The target, a bacterial AMP-binding enzyme (possibly a single domain of it): MKIRGFRIELGEIEACLLAAPGVREAAVVARHGQLVGYVVADDEALLAPLRERLQAQLPDYMVPARLMRLERMPLTPNRKLDRKALPEPQLQVRVREHV

The starting nanobody: QVQLVESGGGLVQAGDSLRLSCAASGLTFSDYSMGWFRQAPGREREFVASIGSSGFTVYGTDSVKGRFAISRDNAKNTMYLQMNSLKPEDTAVYYCAAWEDGYYDYDAAYWGQGTQVTVSS

The two are predicted to dock like this:
Amino acid sequence: MKIRGFRIELGEIEACLLAAPGVREAAVVARHGQLVGYVVADDEALLAPLRERLQAQLPDYMVPARLMRLERMPLTPNRKLDRKALPEPQLQVRVREHV
Amino acid sequence: QVQLVESGGGLVQAGDSLRLSCAASGLTFSDYSMGWFRQAPGREREFVASIGSSGFTVYGTDSVKGRFAISRDNAKNTMYLQMNSLKPEDTAVYYCAAWEDGYYDYDAAYWGQGTQVTVSS
Repeated sequence: MKIRGFRIELGEIEACLLAAPGVREAAVVARHGQLVGYVVADDEALLAPLRERLQAQLPDYMVPARLMRLERMPLTPNRKLDRKALPEPQLQVRVREHV
Repeated sequence: QVQLVESGGGLVQAGDSLRLSCAASGLTFSDYSMGWFRQAPGREREFVASIGSSGFTVYGTDSVKGRFAISRDNAKNTMYLQMNSLKPEDTAVYYCAAWEDGYYDYDAAYWGQGTQVTVSS
């Protein structure tokens, strides 16, 4: 996959995520020209250090700005990862919930 | 508005202890993960420790893990970093950060302004 003139192997990013302690599953997609990572992981406290791990091992253009923790990966009827069903990271700016 | 304010830094001798605090306002503290990062002059900011809303803890390196302890008090909206057996290599500005459970957007995380820790030999 090419993003802004760089060839990007999403599997390399996914492998770095999976190598981290506490990460059981990982998927990376490109959306709107940006990388988004999804993990099934023990706790949300792991998300910031996961990004740090990627920054230490990968070129800057391969590091997702956004990581989302899922309880489980969405699956197709054939029990394969359903990348189209991954939640959209719609919040580009932190949105405070209000009554 | 959200504010994170660090305190507890200072100048200490090698082997001493310090406790850093990060007081949070303007957010529902129990819904956030919190973390400590540090940046020494001429170096990139590095992860030190984090703690989830459930109390789950993560430490950056084995050296930190054996000497530092992260904790939180949701009743006081405050996160702490107990730093023991301090070394000159721990000299840095220490920043607290907060992000929502389940989602980390580097550009949308909240950051404090930092507190200086200086460890002399």

The site spans a target helix from Glu44 to Glu52, the acidic loop before it, and a neighbouring strand from Arg66 to Arg69. The nanobody's CDR2 and framework meet the loop and helix, while CDR3 reaches across the helix and makes backbone hydrogen bonds along the strand. Residues are numbered sequentially along each chain, without an antibody numbering scheme.

All structures and effects described here are computed, not measured. Each mutant is built from and compared with the reference, the best design up to that point.

## Mutant 1: S33A, F56H, D107G and A109S

The binder's Phe56 rests against the target's Asp42 and Asp43, and Ser33 grazes Glu44 and Ala45. Asp107 and Ala109 have no consistent partners.

Predicted affinity falls sharply, and no reliable binding pose emerges. The smaller, more polar histidine may cover the loop less well, or glycine may loosen CDR3, but the four substitutions cannot be separated.

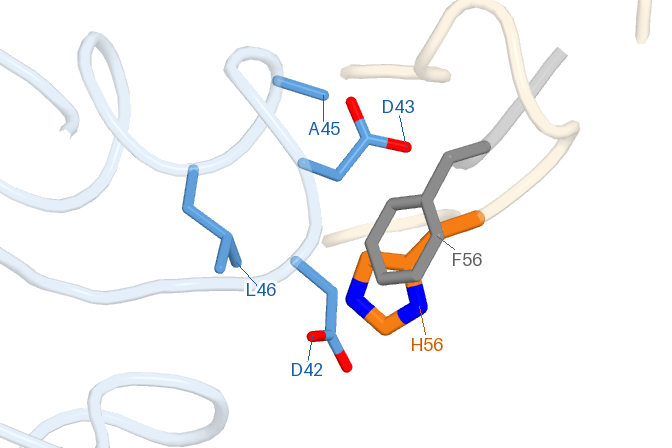
F56H beside target Asp42, Asp43, Ala45 and Leu46, with the old side chain gray, the new one orange and target residues blue. Each close-up shows one of several predicted models, with close polar atoms joined by dashes; some don't hold up in repeat predictions, and the text doesn't count them.

## Mutant 2: D107Y

This substitution changes only Asp107, the CDR3 residue with no lasting hold on the target.

Predicted affinity rises, and the mutant becomes the reference. Tyr107 lies against the target's Ala65, and the binder's Ser50 gains packing on Ala45. The large ring probably reaches surface that a short, charged aspartate leaves uncovered.

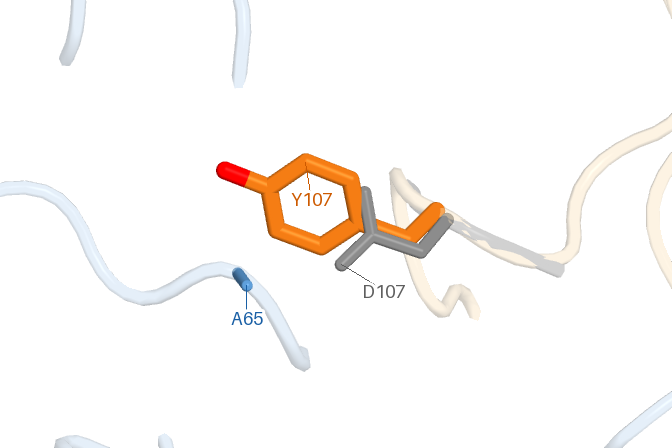
D107Y with target Ala65.

## Mutant 3: Y106D

The binder's Tyr106 leans on the target's Arg51 and Ala65, and shares a backbone hydrogen bond with Ala65.

The result is a fall in predicted affinity. Asp106 still touches Arg51, but the backbone bond disappears. Its neighbours suffer too: Tyr107 leaves Ala65, and Tyr103 leaves Arg66. In this setting, the substitution seems to unseat a stretch of CDR3.

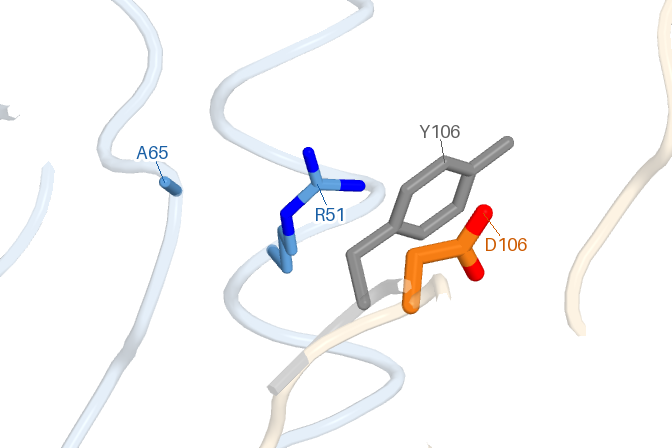
Y106D with target Arg51 and Ala65.

## Mutant 4: E100R and Y110F

The binder's Glu100 only brushes the target's Arg94, and Tyr110 makes no regular contact.

Predicted affinity is essentially unchanged, so the reference stays. Neither Arg100 nor Phe110 engages the target consistently, which may explain why even a charge reversal goes unnoticed.

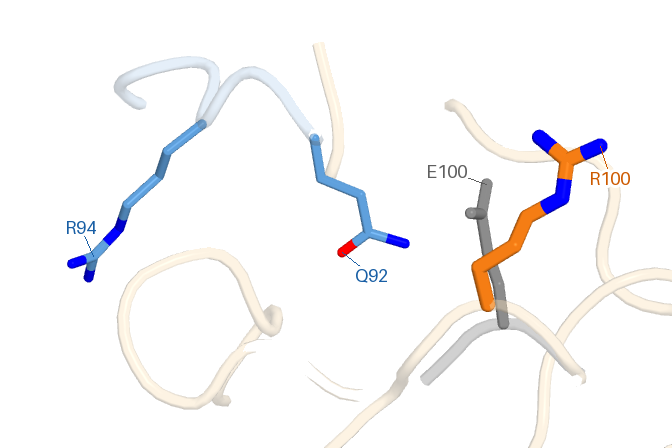
E100R with target Gln92 and Arg94.

## Mutant 5: G102N and A108S

The binder's Gly102 pairs backbone to backbone with the target's Arg69, while the backbone of Ala108 hydrogen-bonds to Arg94.

Predicted affinity rises, and both substitutions carry forward. Asn102 keeps the backbone pairing and adds packing and side-chain hydrogen bonding with Arg69. Ser108 trades Arg94 for a hydrogen bond and packing with Gln92. Both new side chains find polar partners, so either could be responsible.

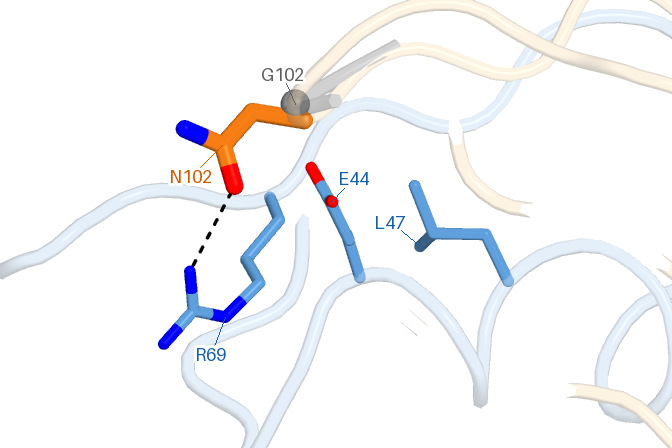
G102N among target Glu44, Leu47 and Arg69.

## Mutant 6: S33N and I51T

Both binder residues make only glancing contacts, Ser33 with the target's Glu44 and Ala45, and Ile51 with Ala45.

There is a steep fall in predicted affinity, with no dependable pose. Such faint contacts do not explain it. Asparagine might crowd the helix, or threonine might weaken the hydrophobic support beneath CDR2.

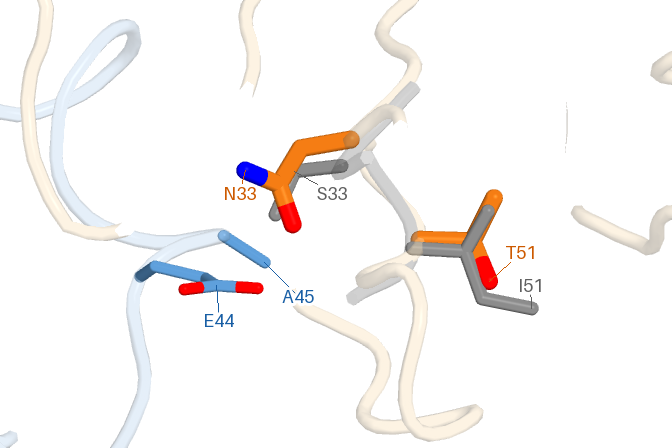
S33N and I51T near target Glu44 and Ala45.

## Mutant 7: Y106D

Y106D is now made with Asn102 and Ser108 present. Tyr106 still packs against the target's Arg51 and Ala65 and bonds to the Ala65 backbone.

Predicted affinity falls, and the tyrosine stays. Asp106 forms a salt bridge with Arg51, and the binder's Tyr110 picks up Arg94, but the backbone bond and Tyr107's packing on Ala65 are lost. The charge pair apparently cannot make up for them here.

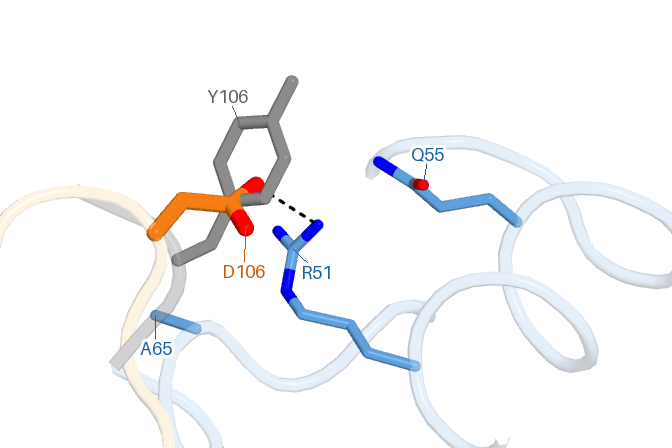
Y106D with target Arg51, Gln55 and Ala65.

## Mutant 8: S54N, Y103H, D105Q and Y106V

The binder's Ser54 hydrogen-bonds to the target's Asp43. Tyr103 covers Arg66, Met68 and Pro89, Asp105 touches Arg66, and Tyr106 holds Arg51 and Ala65.

Predicted affinity falls a long way, and the mutant cannot be placed with confidence. Disturbing so many interface residues, including two large rings and an acid beside an arginine, probably costs too much at once.

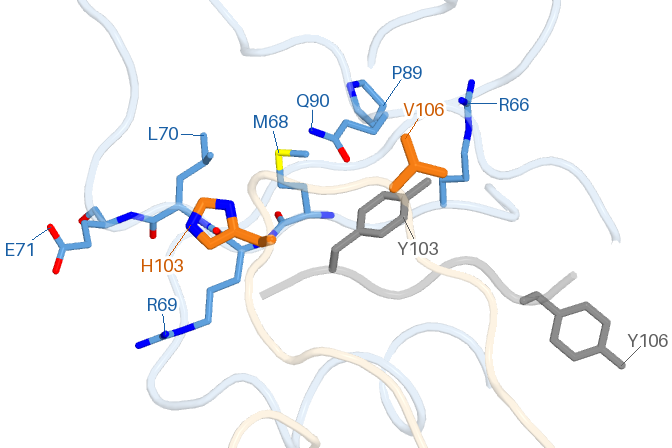
Y103H and Y106V, overlaid on the reference pose, with target residues including Arg66, Met68 and Pro89.

## Mutant 9: I51L and W99T

The binder's Trp99 sits over the target's Ala45 and Ala48 and hydrogen-bonds to the Glu44 backbone. Ile51 just reaches Ala45.

A large fall in predicted affinity follows, without a trustworthy pose. Threonine is too short to cover the helix as an indole does, making W99T the likelier cause, though I51L may contribute.

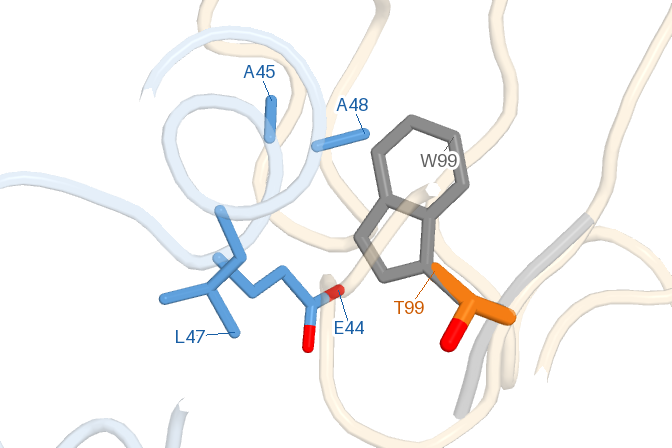
W99T, overlaid on the reference pose, with target Glu44, Ala45, Leu47 and Ala48.

## Mutant 10: Y104D

The binder's Tyr104 nestles against the target's Leu47, Ala48 and Arg51, while its backbone pairs with Leu67.

This single substitution makes predicted affinity fall heavily, and no convincing complex forms in the model. Although Arg51 is nearby, the spot is largely nonpolar. Aspartate would leave it underfilled and put a charge where water is scarce.

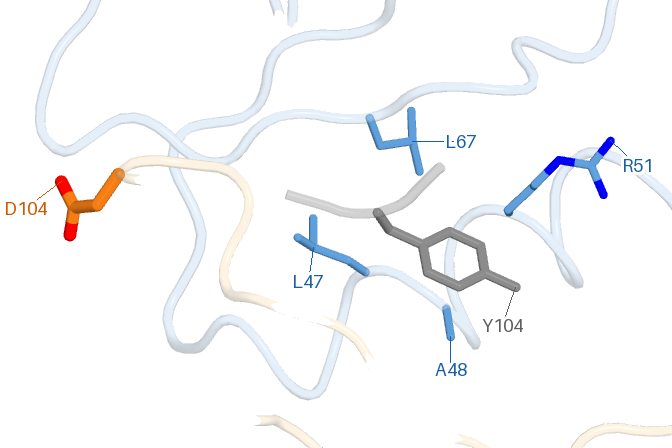
Y104D, overlaid on the reference pose, with target Leu47, Ala48, Arg51 and Leu67.

## Mutant 11: G52I

Gly52, in the binder's CDR2, lightly touches the target's Asp43, Glu44 and Ala45.

Predicted affinity falls drastically, and the pose becomes uncertain. A branched side chain probably has no room this close to the helix, or it distorts CDR2. Light contact does not necessarily mean spare space.

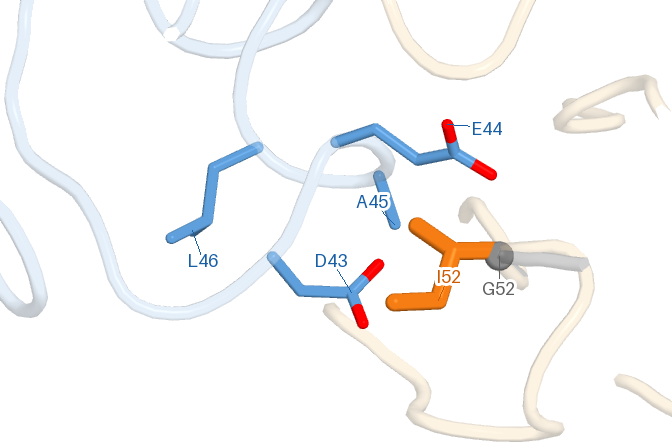
G52I, overlaid on the reference pose, with target Asp43 through Leu46.

## Mutant 12: Y107K

In the reference, Tyr107 packs against the target's Ala65, and its backbone hydrogen-bonds to Arg94.

The fall in predicted affinity is large. Lys107 keeps neither contact and finds no stable replacement. A flexible lysine lacks the ring's flat packing surface, and the target's nearby arginines may repel it.

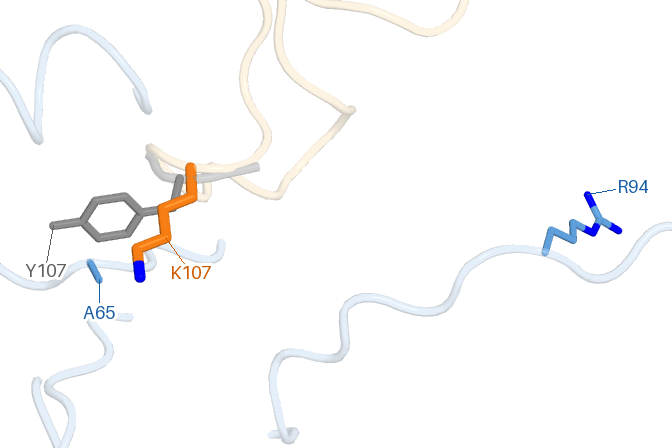
Y107K with target Ala65 and Arg94.

## Mutant 13: Y103S

The binder's Tyr103 spreads across the target's Met68, Pro89 and Arg66.

Predicted affinity falls steeply, with no well-defined pose. Methionine and proline offer a hydrophobic patch, and small, polar serine presumably covers too little of it.

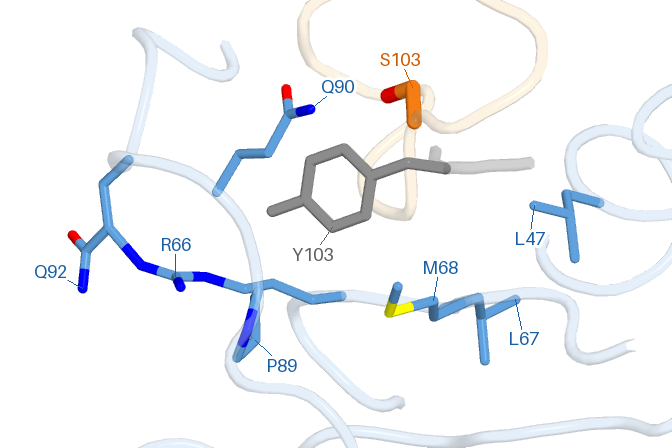
Y103S among target residues including Arg66, Met68 and Pro89.

## Mutant 14: N102G and Y103T

The binder's Asn102 holds the target's Arg69 through both backbone and side chain, next to Tyr103 on Arg66, Met68 and Pro89.

Predicted affinity falls by a wide margin, and the placement is unreliable. Earlier designs dock with Gly102, so suspicion rests mainly on threonine, which resembles serine in being short and polar. Losing the asparagine may add to the cost.

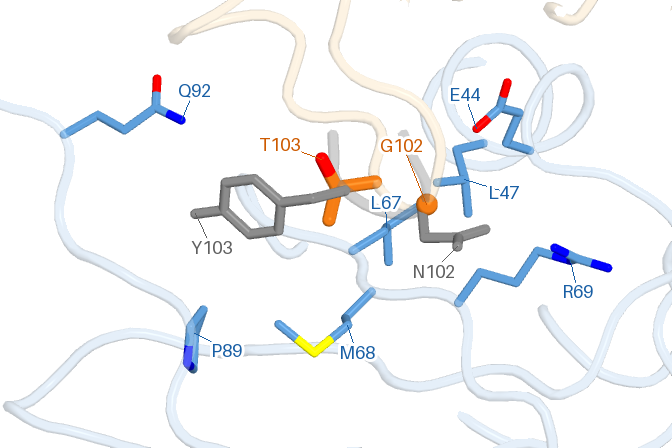
Y103T and N102G, overlaid on the reference pose, with target residues including Met68, Arg69 and Pro89.

## Mutant 15: S33A and E100I

The binder's Ser33 skims the target's Glu44 and Ala45, and Glu100 now hydrogen-bonds to Gln92.

Predicted affinity rises, making this the new reference. Ala33 packs against Glu44, and Ile100 grazes it. The binder's Ser53 loses its hydrogen bonds to Glu44, but Asp101 no longer sits close to that like charge. Snugger packing and less repulsion may explain the gain, though neither substitution is tested alone. The result also suggests that S33A alone does not account for mutant 1.

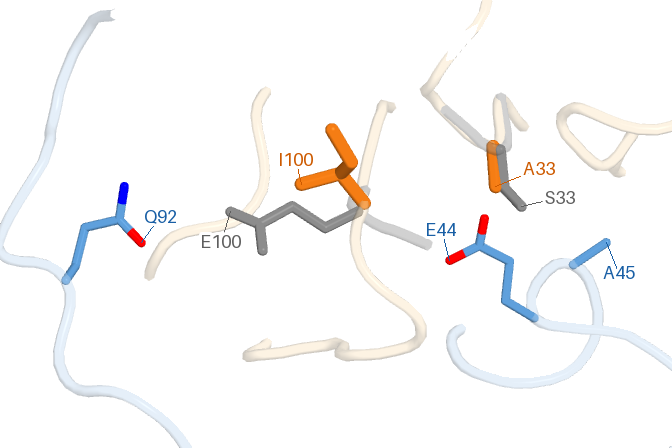
S33A and E100I with target Glu44, Ala45 and Gln92.

## Mutant 16: N102Y and Y104L

The binder's Asn102 hydrogen-bonds to the target's Arg69 and Glu44. Tyr104 contacts Leu47, Ala48 and Arg51 and pairs with the Leu67 backbone.

Here predicted affinity falls substantially. Tyr102 loses the hydrogen bonds and merely skirts the strand. Leu104 keeps Leu47 and the backbone pairing but misses Ala48 and Arg51, and the binder's Tyr106 and Tyr107 let go of Ala65. Tyrosine may be too bulky at 102, and leucine too small at 104.

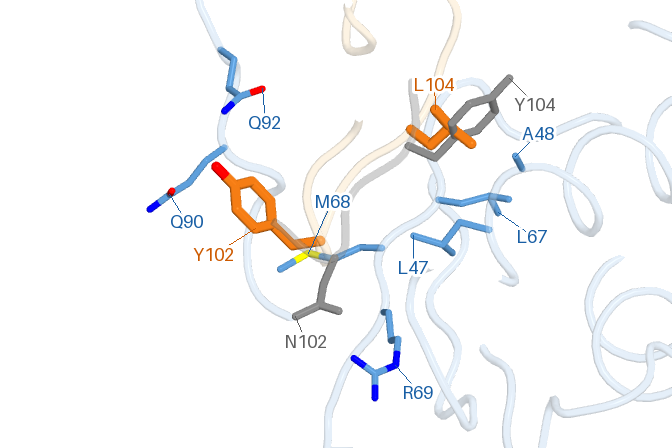
Y104L and N102Y with target residues including Leu47, Ala48, Leu67 and Arg69.

## Mutant 17: Y103L, Y104F, Y106D and A109T

The binder's Tyr103 covers the target's Arg66, Met68 and Pro89, and Tyr104 lies on Leu47, Ala48 and Arg51. Tyr106 touches Arg51 and bonds to the Ala65 backbone, while Ala109 has no regular partner.

Predicted affinity rises, and all four substitutions are kept. Leu103 retains Met68 and Pro89, Phe104 preserves the tyrosine's contacts, and Thr109 stays uninvolved. Asp106 now makes the Arg51 salt bridge while keeping the backbone bond, a combination missing in mutants 3 and 7. The binder's Tyr107 shifts from Ala65 to pack on Arg66 and hydrogen-bond with Gln34. The altered neighbours may let the aspartate settle, but no single substitution can take the credit.

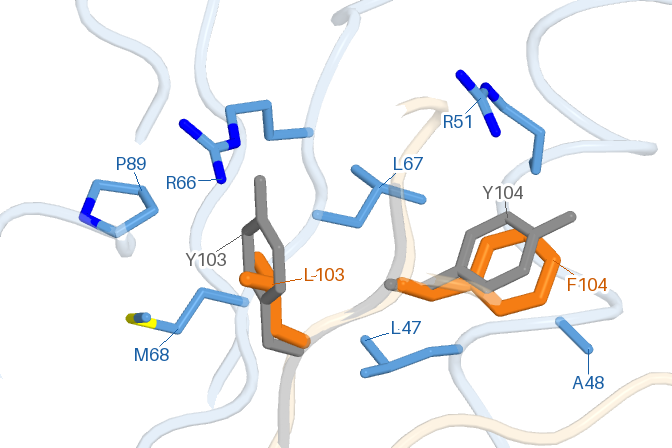
Y103L and Y104F with target Leu47, Ala48, Arg51, Arg66, Leu67, Met68 and Pro89.

## What the target wants

Mutant 17 is the best design overall, with a confidently modelled interface and predicted affinity far above the start. It carries S33A, E100I, G102N, Y103L, Y104F, Y106D, D107Y, A108S and A109T.

Its sequence: QVQLVESGGGLVQAGDSLRLSCAASGLTFSDYAMGWFRQAPGREREFVASIGSSGFTVYGTDSVKGRFAISRDNAKNTMYLQMNSLKPEDTAVYYCAAWIDNLFDDYSTYWGQGTQVTVSS

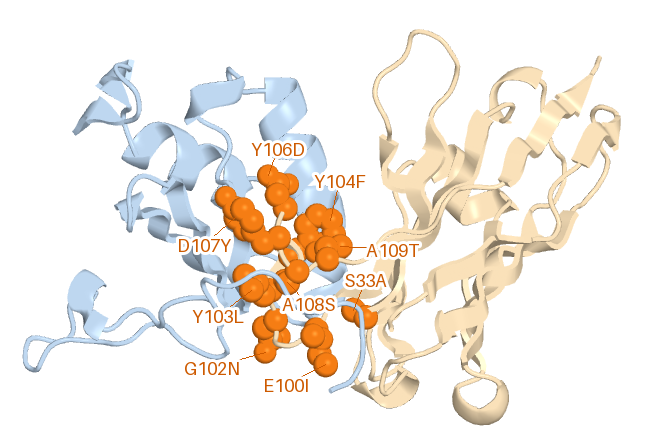
The final complex, with the target pale blue, the binder pale orange and side chains that differ from the start as orange spheres.

The predictions favor a CDR3 that hydrogen-bonds to the target's backbone at Ala65, Leu67 and Arg69 while covering the adjacent nonpolar surface. That means an aromatic ring at binder position 104 against Leu47, Ala48 and Arg51, and a sizeable hydrophobic residue, leucine or tyrosine, at 103 over Met68 and Pro89. Tyrosine is preferred at 107, and asparagine suits 102 beside Arg69. Along the helix and its preceding loop, the best design retains Trp99, Phe47, Phe56 and Val58.

Acidic binder residues at 101, 105 and 106 pair with the target's Arg94, Arg66 and Arg51, respectively, although Asp106 appears in an improved design only when its backbone bond survives. Near the start of the helix, the models favor small residues: alanine at 33 and glycine at 52. They disfavor short polar side chains at 103 and 104, lysine at 107, bulk at 52 and, less certainly, a large ring at 102 or the loss of Trp99.